# Nanobody design against the cell fate regulator YlbF

The target is the cell fate regulator YlbF (YheA/YmcA/DUF963 family) from Oscillospiraceae: MNVIELTRQLGKAIQEDERYKKYEAACALNDTDTEIQNEIGKFNQMRQDLSVEMRKPDKDADRLTTLDHDIKELYEKIMAMPKMVEYNEAKADIDALMKSVYYILQQSANGEDPETCPAQAPSGCSGSCSTCGGCG

The starting nanobody, numbered sequentially rather than by an antibody scheme, is: QVQLVESGGGLVQPGGSLRLSCVDSRSIPNPRQRNWYRQAPGKERELVAALNIFFFTEYADSVKGRFTISRDNAKNTVYLQMRDLKPEDTAVYYCNLANPGFPLFDPWGQGTQVTVSS

Predicted structure:
Amino acid sequence: MNVIELTRQLGKAIQEDERYKKYEAACALNDTDTEIQNEIGKFNQMRQDLSVEMRKPDKDADRLTTLDHDIKELYEKIMAMPKMVEYNEAKADIDALMKSVYYILQQSANGEDPETCPAQAPSGCSGSCSTCGGCG
Amino acid sequence: QVQLVESGGGLVQPGGSLRLSCVDSRSIPNPRQRNWYRQAPGKERELVAALNIFFFTEYADSVKGRFTISRDNAKNTVYLQMRDLKPEDTAVYYCNLANPGFPLFDPWGQGTQVTVSS
């Protein structure tokens, strides 16, 4: 079995993985949820209003302060909504899987033994960094 | 194969408006970040506006308050509404679909020319 055939099997395995399926489902829910889309629309509008006010020569300092506060408050509300929380958790899981896939492939291409190399870069990091030094 | 088609470019006077469209000929099952980039002659391509997978919008500082990105879900179309155009906005505008979870080989359109002549 050649490298390309194995890679196609890996692609199939990724799509059948529960982390991939959970991520796909979470993405679909965001597109259909009217409440979450309405709140995001308000957020976008307030940020646009802030940008327009910032361009004015006679900008209203109280309005800028109120918009800034309300934008931050609304962002926190949106990120706490159940579908956003579910998406972020699913995203973290699929990101971790893909980091492990890429890491093993990278180590193999660098001449390390793919059967004995770690499945992920050494660290306690749960962030978006994919390298050994990401947390340190 | 995903194919992106931009339209709506043209020649406009300073202070004018244009609305760019980007049609995705195929429905991609995963949400994508929808980006508008531009490239002026002799300059590197720069991000102008983005509609991320959560539908939050972001803009380059040079266009904030003047440009608005939006979408029409039923038509698989992303728009860039450009107002108060300036000569500095002259560029080829490209749309792009980015997958932030799997960022390899994101599709691009061919571009549409916007010229703001003083």

All structures and changes in binding described here are predictions, not measurements.

## CDR2 and CDR3 against the target's helices

Round 1 tries Phe56Tyr in the binder's CDR2, where the phenylalanine sits among target Ile40, Phe43, Tyr75 and Ile78. The mutation is expected to reduce affinity sharply. No reliable pose emerges, perhaps because this hydrophobic pocket cannot accommodate a hydroxyl.

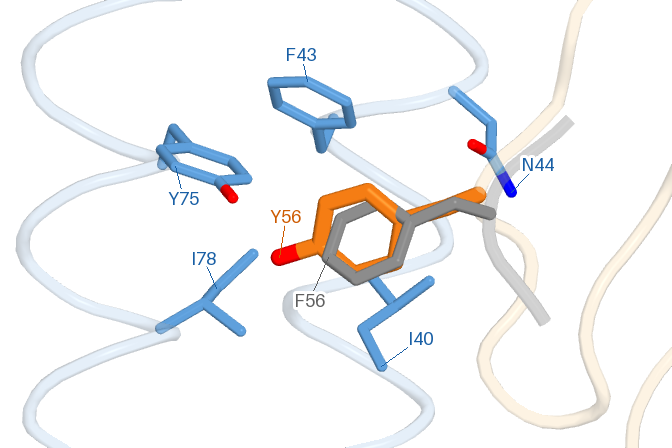
Phe56Tyr overlaid on the earlier pose near target Ile40, Phe43, Tyr75 and Ile78, with the old side chain gray, the new one orange and target residues blue. These views use one predicted model apiece and draw its polar contacts as dashes; some don't hold up in repeat predictions, and the text doesn't count them.

Round 2 moves to CDR3 with Phe102Met, replacing a ring that rests on target Met98. The change is computed to be unfavorable. The pose becomes uncertain, and a flexible methionine may fill the space less well.

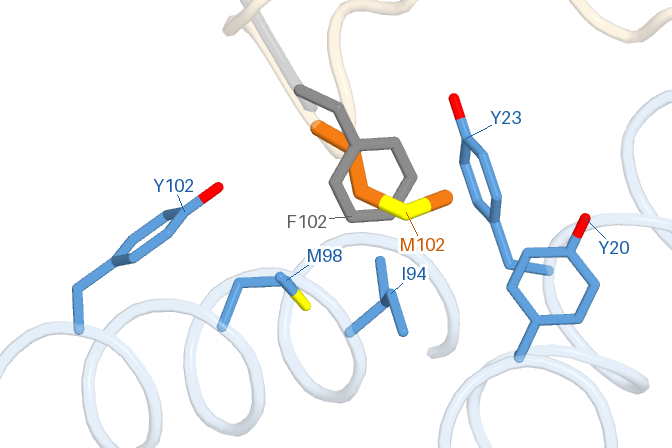
Phe102Met near target Ile94, Met98 and Tyr102.

In round 3, Phe56Pro replaces the ring in the Ile40 and Phe43 pocket. A large loss of affinity is expected, and the model finds no convincing pose. Proline probably leaves the pocket empty while also constraining the backbone.

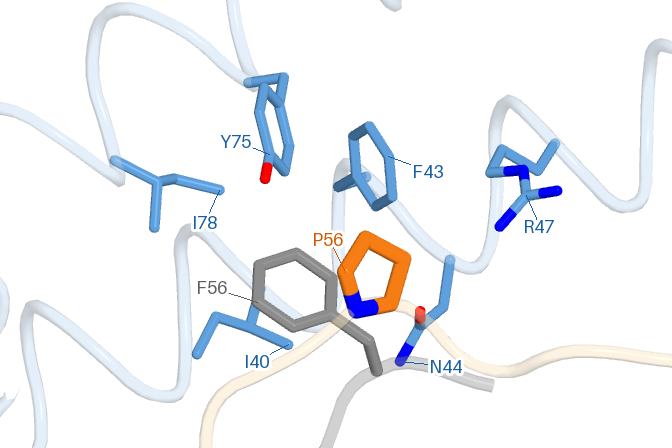
Phe56Pro overlaid on the earlier pose near target Ile40, Phe43 and Tyr75.

Round 4 tests Gly101Lys, at a CDR3 glycine with no stable target contact. Expected affinity hardly moves, so the starting design remains the incumbent, the best so far. The lysine forms a salt bridge with target Asp95 but also approaches target Lys91, and attraction and repulsion may cancel.

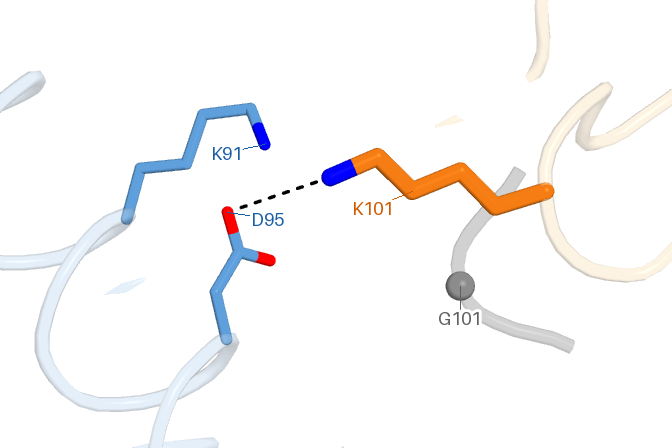
Gly101Lys near target Lys91 and Asp95, with the old binder overlaid on the new pose.

Round 5 brings Phe56Asn to the ring flanked by target Ile40, Phe43, Tyr75 and Ile78. This is computed to be strongly unfavorable, with no trustworthy pose. A small polar amide is likely a poor match for such greasy neighbors.

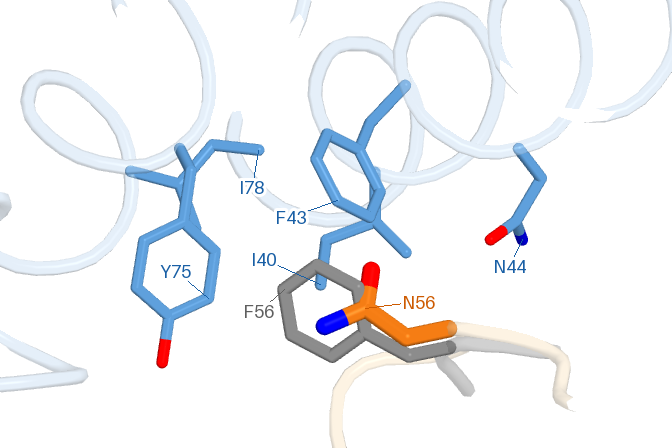
Phe56Asn overlaid on the earlier pose near target Ile40, Phe43 and Ile78.

## CDR1 and the base of the CDR3 contact

Round 6 makes Pro31Leu in CDR1, where the proline leans on target Cys27. It is expected to reduce affinity. The binder has no dependable pose, which leaves the cause unclear.

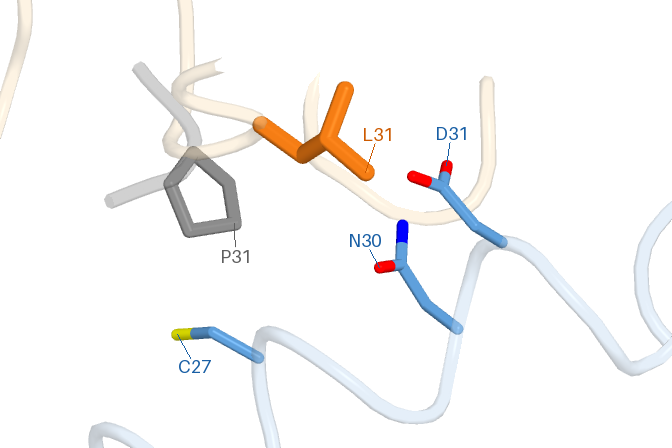
Pro31Leu near target Cys27, Asn30 and Asp31.

In round 7, Gly101Leu adds a side chain to the CDR3 glycine that lacks a steady partner. The mutation is expected to enhance affinity, and this design becomes the incumbent. Leu101 nestles against target Tyr23 and Ile94, and its backbone hydrogen-bonds to target Tyr102. It probably covers a hydrophobic patch that glycine leaves unused.

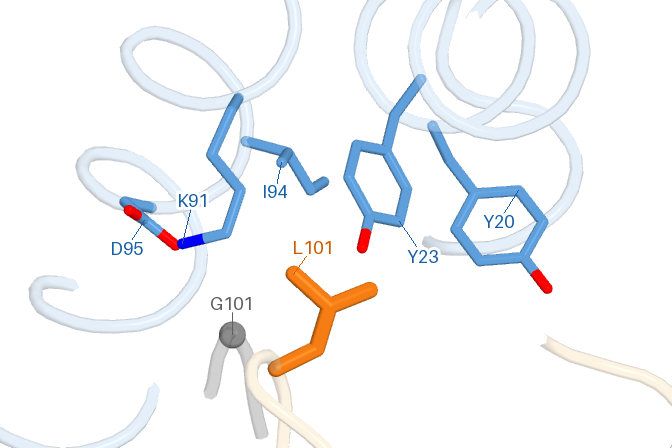
Gly101Leu near target Tyr20, Tyr23 and Ile94.

## CDR2 along the Asn44 helix

Round 8 tries Phe55Tyr. In the incumbent, this ring touches target Gln37 while its backbone hydrogen-bonds to target Asn44. The change is computed to be neutral and is not kept. Tyrosine retains both contacts and adds a hydrogen bond to target Asp31, which may be worth little more than the bonds to water it replaces.

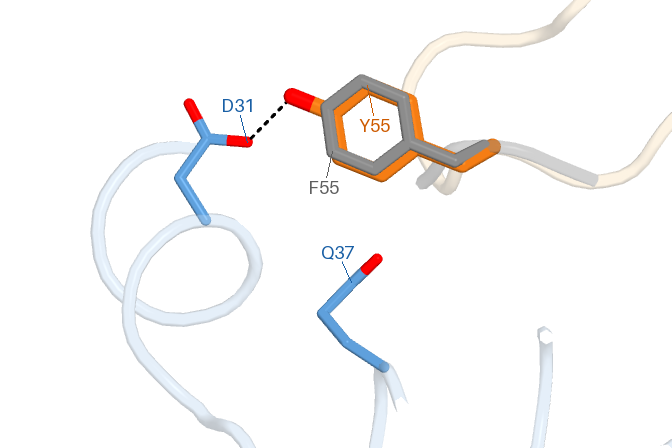
Phe55Tyr near target Asp31 and Gln37.

Round 9 makes Phe56Ala, at a ring whose pocket now also includes target Met79. Affinity is expected to fall steeply. No clear pose remains, presumably because a methyl group cannot fill the cavity.

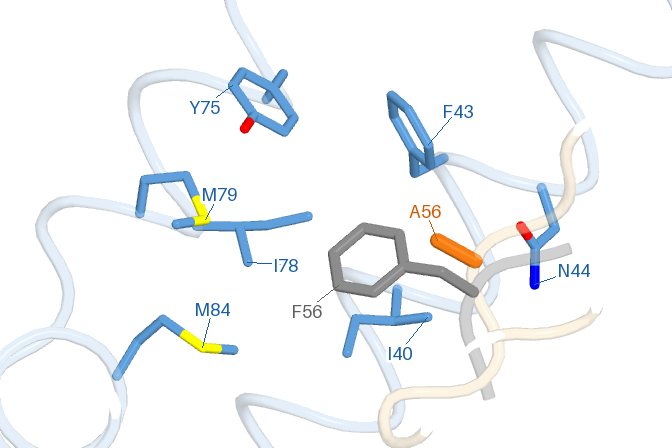
Phe56Ala near target Ile40, Phe43, Tyr75, Ile78 and Met79.

Round 10 shortens an acid with Glu58Asp, where the glutamate pairs with target Arg47. No real change in affinity is expected, and the incumbent stays. Aspartate keeps the salt bridge, suggesting that either length can reach.

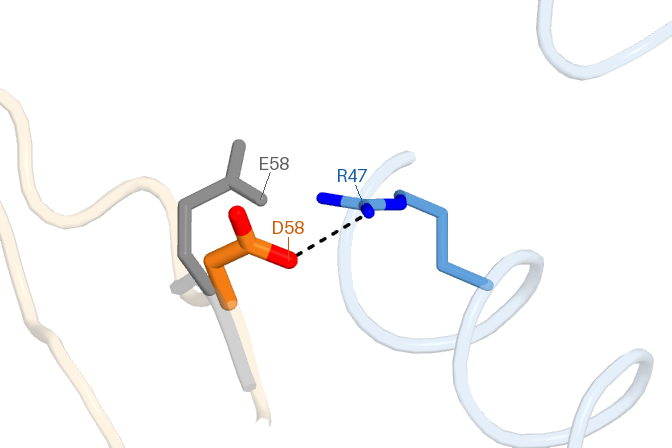
Glu58Asp beside target Arg47.

Round 11 tests Thr57Tyr. The threonine's backbone hydrogen-bonds to target Asn44 and Arg47, while its side chain both touches and hydrogen-bonds to Asn44. The result is computed to be highly unfavorable. Tyrosine preserves the backbone bonds but loses the side-chain one. Elsewhere, binder Arg71 gains a salt bridge to target Asp31, and binder Phe102 leaves target Tyr102. The bulky ring probably shifts the binder while sacrificing a well-placed hydroxyl.

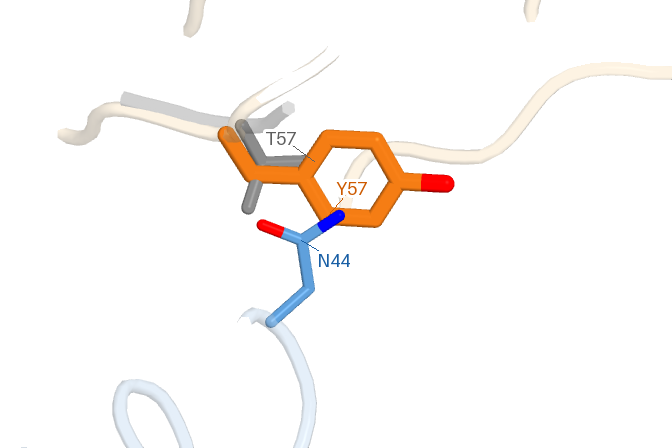
Thr57Tyr beside target Asn44.

Round 12 combines Phe55Val and Tyr59Thr. Phe55 contacts target Gln37 and, through its backbone, Asn44, whereas Tyr59 only grazes target Gln48. Together they are expected to reduce affinity. Val55 keeps the backbone bond and touches target Ile40, but Thr59 has no lasting contact. Binder Phe56 loses target Ile78 and Met79, and binder Phe67 loses its backbone bond to Gln48. CDR2 seems less well seated, though neither mutation can be singled out.

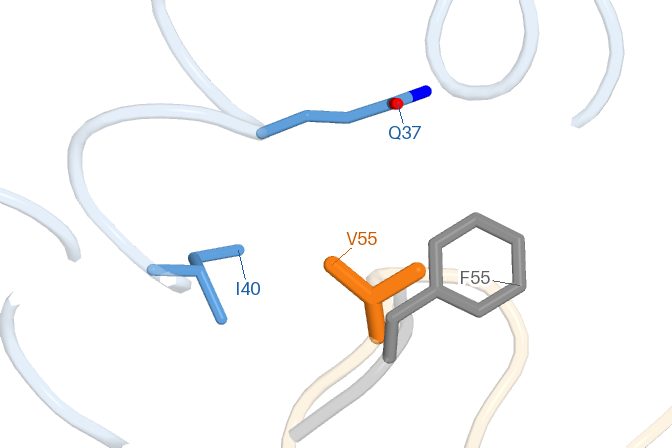
Phe55Val, one of the two mutations, near target Gln37 and Ile40.

## Residues 54 and 55, and the CDR3 contact

Round 13 pairs Phe54Met with Phe102Leu. Binder Phe54 lies against target Asn30, Met84 and Tyr87, and binder Phe102 now rests on target Tyr102. The pair is computed to be favorable, and both enter the incumbent. The new side chains keep the same partners. Binder Ile53 gains target Tyr23, and binder Tyr59 and the Gly65 backbone engage target Gln48, although Phe56 loses Ile78. Slimmer hydrophobic residues may let the binder settle better, but the credit cannot be divided.

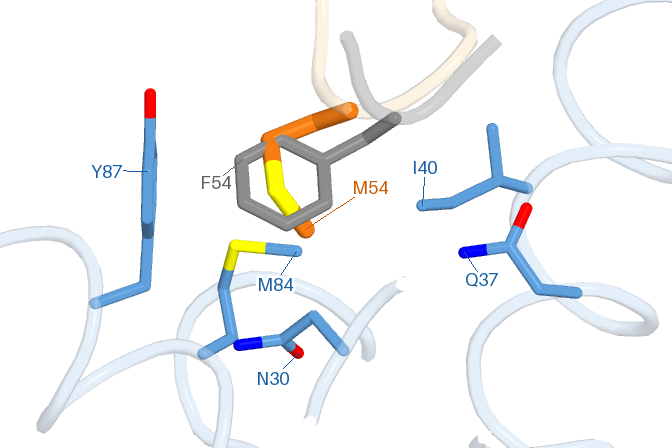
Phe54Met, one of the two mutations, near target Asn30, Met84 and Tyr87.

In round 14, Phe55Gly removes a ring that touches target Asp31 and Gln37, at a position whose backbone bonds to Asn44. This is expected to enhance affinity, and Gly55 is carried forward. The Asn44 bond survives, and the backbone of binder Met54 gains a hydrogen bond to Gln37. Binder Ile53 trades target Tyr23 and Tyr87 for Cys27. With tyrosine neutral here and valine part of an unfavorable pair, the likely benefit is glycine's particular freedom to bend and bring the backbone close.

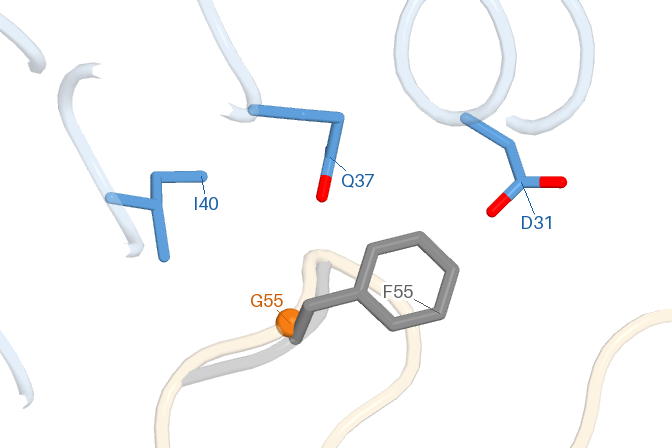
Phe55Gly near target Asp31, Gln37 and Ile40.

Round 15 tries Leu101Lys. The leucine now touches target Tyr20, Tyr23 and Ile94, with its backbone bonded to target Tyr102. The swap is computed to be unfavorable. Lysine holds no consistent contact, and binder Pro31 slips off target Cys27, while Ile53 regains Tyr87. Since lysine merely matched glycine earlier, leucine's hydrophobic packing appears to be what counts.

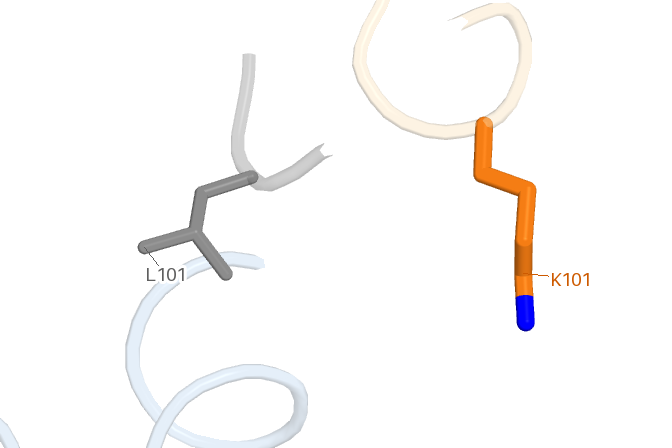
Leu101Lys, with the old binder overlaid on the new pose and no target residue close enough to draw.

## The Phe43 pocket and the charged surroundings

Round 16 revisits Phe56Tyr in the current incumbent, where the ring contacts target Ile40, Phe43, Tyr75 and Met79. It is expected to reduce affinity greatly. This time there is a pose, in which tyrosine keeps only Ile40 and Phe43. Binder Arg66 and Asp84 lose their contacts with target Arg55, while binder Asn73 gains a hydrogen bond to target Asp31. The hydroxyl plausibly stops the ring from seating fully.

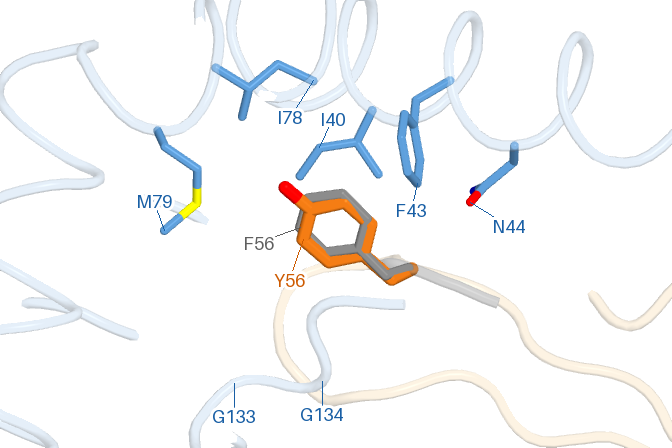
Phe56Tyr near target Ile40, Phe43, Ile78 and Met79.

Round 17 introduces Pro31Lys and Ile53Arg, replacing two residues that both touch target Cys27. The pair is computed to be about neutral and is not adopted. Both new side chains form salt bridges with target Glu24. Arg53 also contacts Cys27 and target Tyr23, hydrogen-bonding to the latter, but Leu101 loses its backbone bond to target Tyr102. That loss and the cost of stripping water from charges may offset the gains.

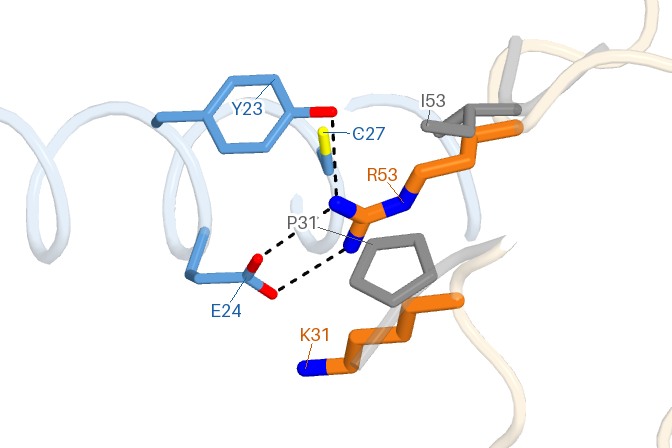
Pro31Lys and Ile53Arg near target Tyr23, Glu24 and Cys27.

Round 18 retests Glu58Asp, at the glutamate paired with target Arg47. Expected affinity is essentially unchanged, so Glu58 stays. The salt bridge again persists, suggesting that charge matters more than length.

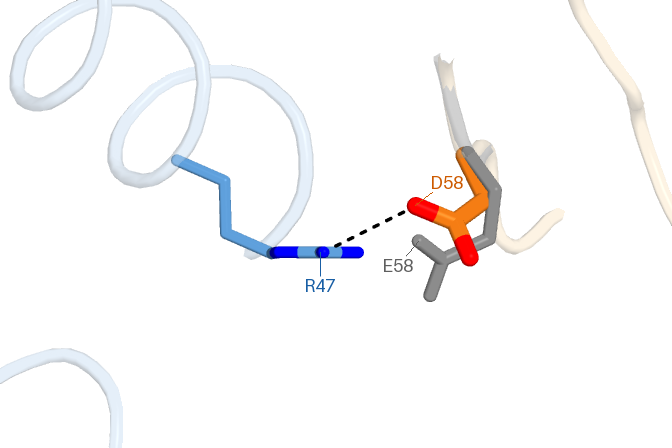
Glu58Asp next to target Arg47.

## The whole interface

The best design is the incumbent from round 14, carrying Phe54Met, Phe55Gly, Gly101Leu and Phe102Leu. It has a confidently modelled interface and is expected to bind far more tightly than the start.

Its sequence is: QVQLVESGGGLVQPGGSLRLSCVDSRSIPNPRQRNWYRQAPGKERELVAALNIMGFTEYADSVKGRFTISRDNAKNTVYLQMRDLKPEDTAVYYCNLANPLLPLFDPWGQGTQVTVSS

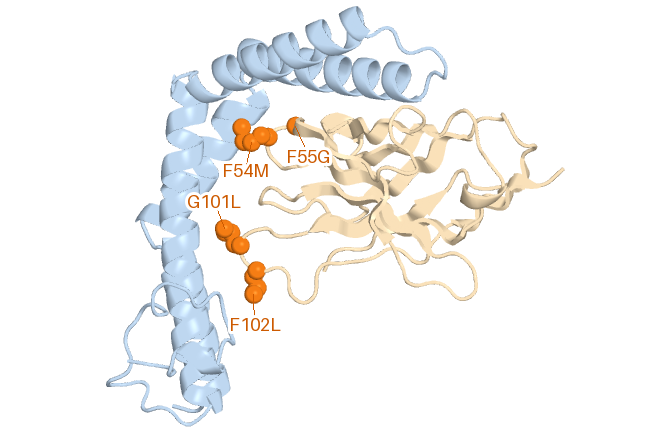
The final complex, with the target pale blue, the binder pale orange and the side chains that differ from the start as orange spheres.

The predictions favor a binder anchored by Phe56 in the pocket of target Ile40, Phe43, Tyr75 and Met79. Beside it, they favor a flexible Gly55 and a compact, hydrogen-bonding Thr57 against target Asn44. Either acid at binder position 58 serves target Arg47.

A second hydrophobic contact comes from binder Leu101 on target Tyr20, Tyr23 and Ile94. Binder Met54 near target Met84 and Tyr87 and binder Leu102 on target Tyr102 are favored as a pair. Framework contacts with target Asp31, Gln48 and Arg55 round out the modelled interface, though those framework residues are never mutated.

The predictions argue against tyrosine, proline, asparagine or alanine at binder position 56, tyrosine at 57, lysine in place of Leu101, leucine at 31, methionine at 102, and Val55 combined with Thr59. Extra salt bridges and side-chain hydrogen bonds around the edges bring no clear predicted gain, so close hydrophobic packing and backbone hydrogen bonds look like the better priorities.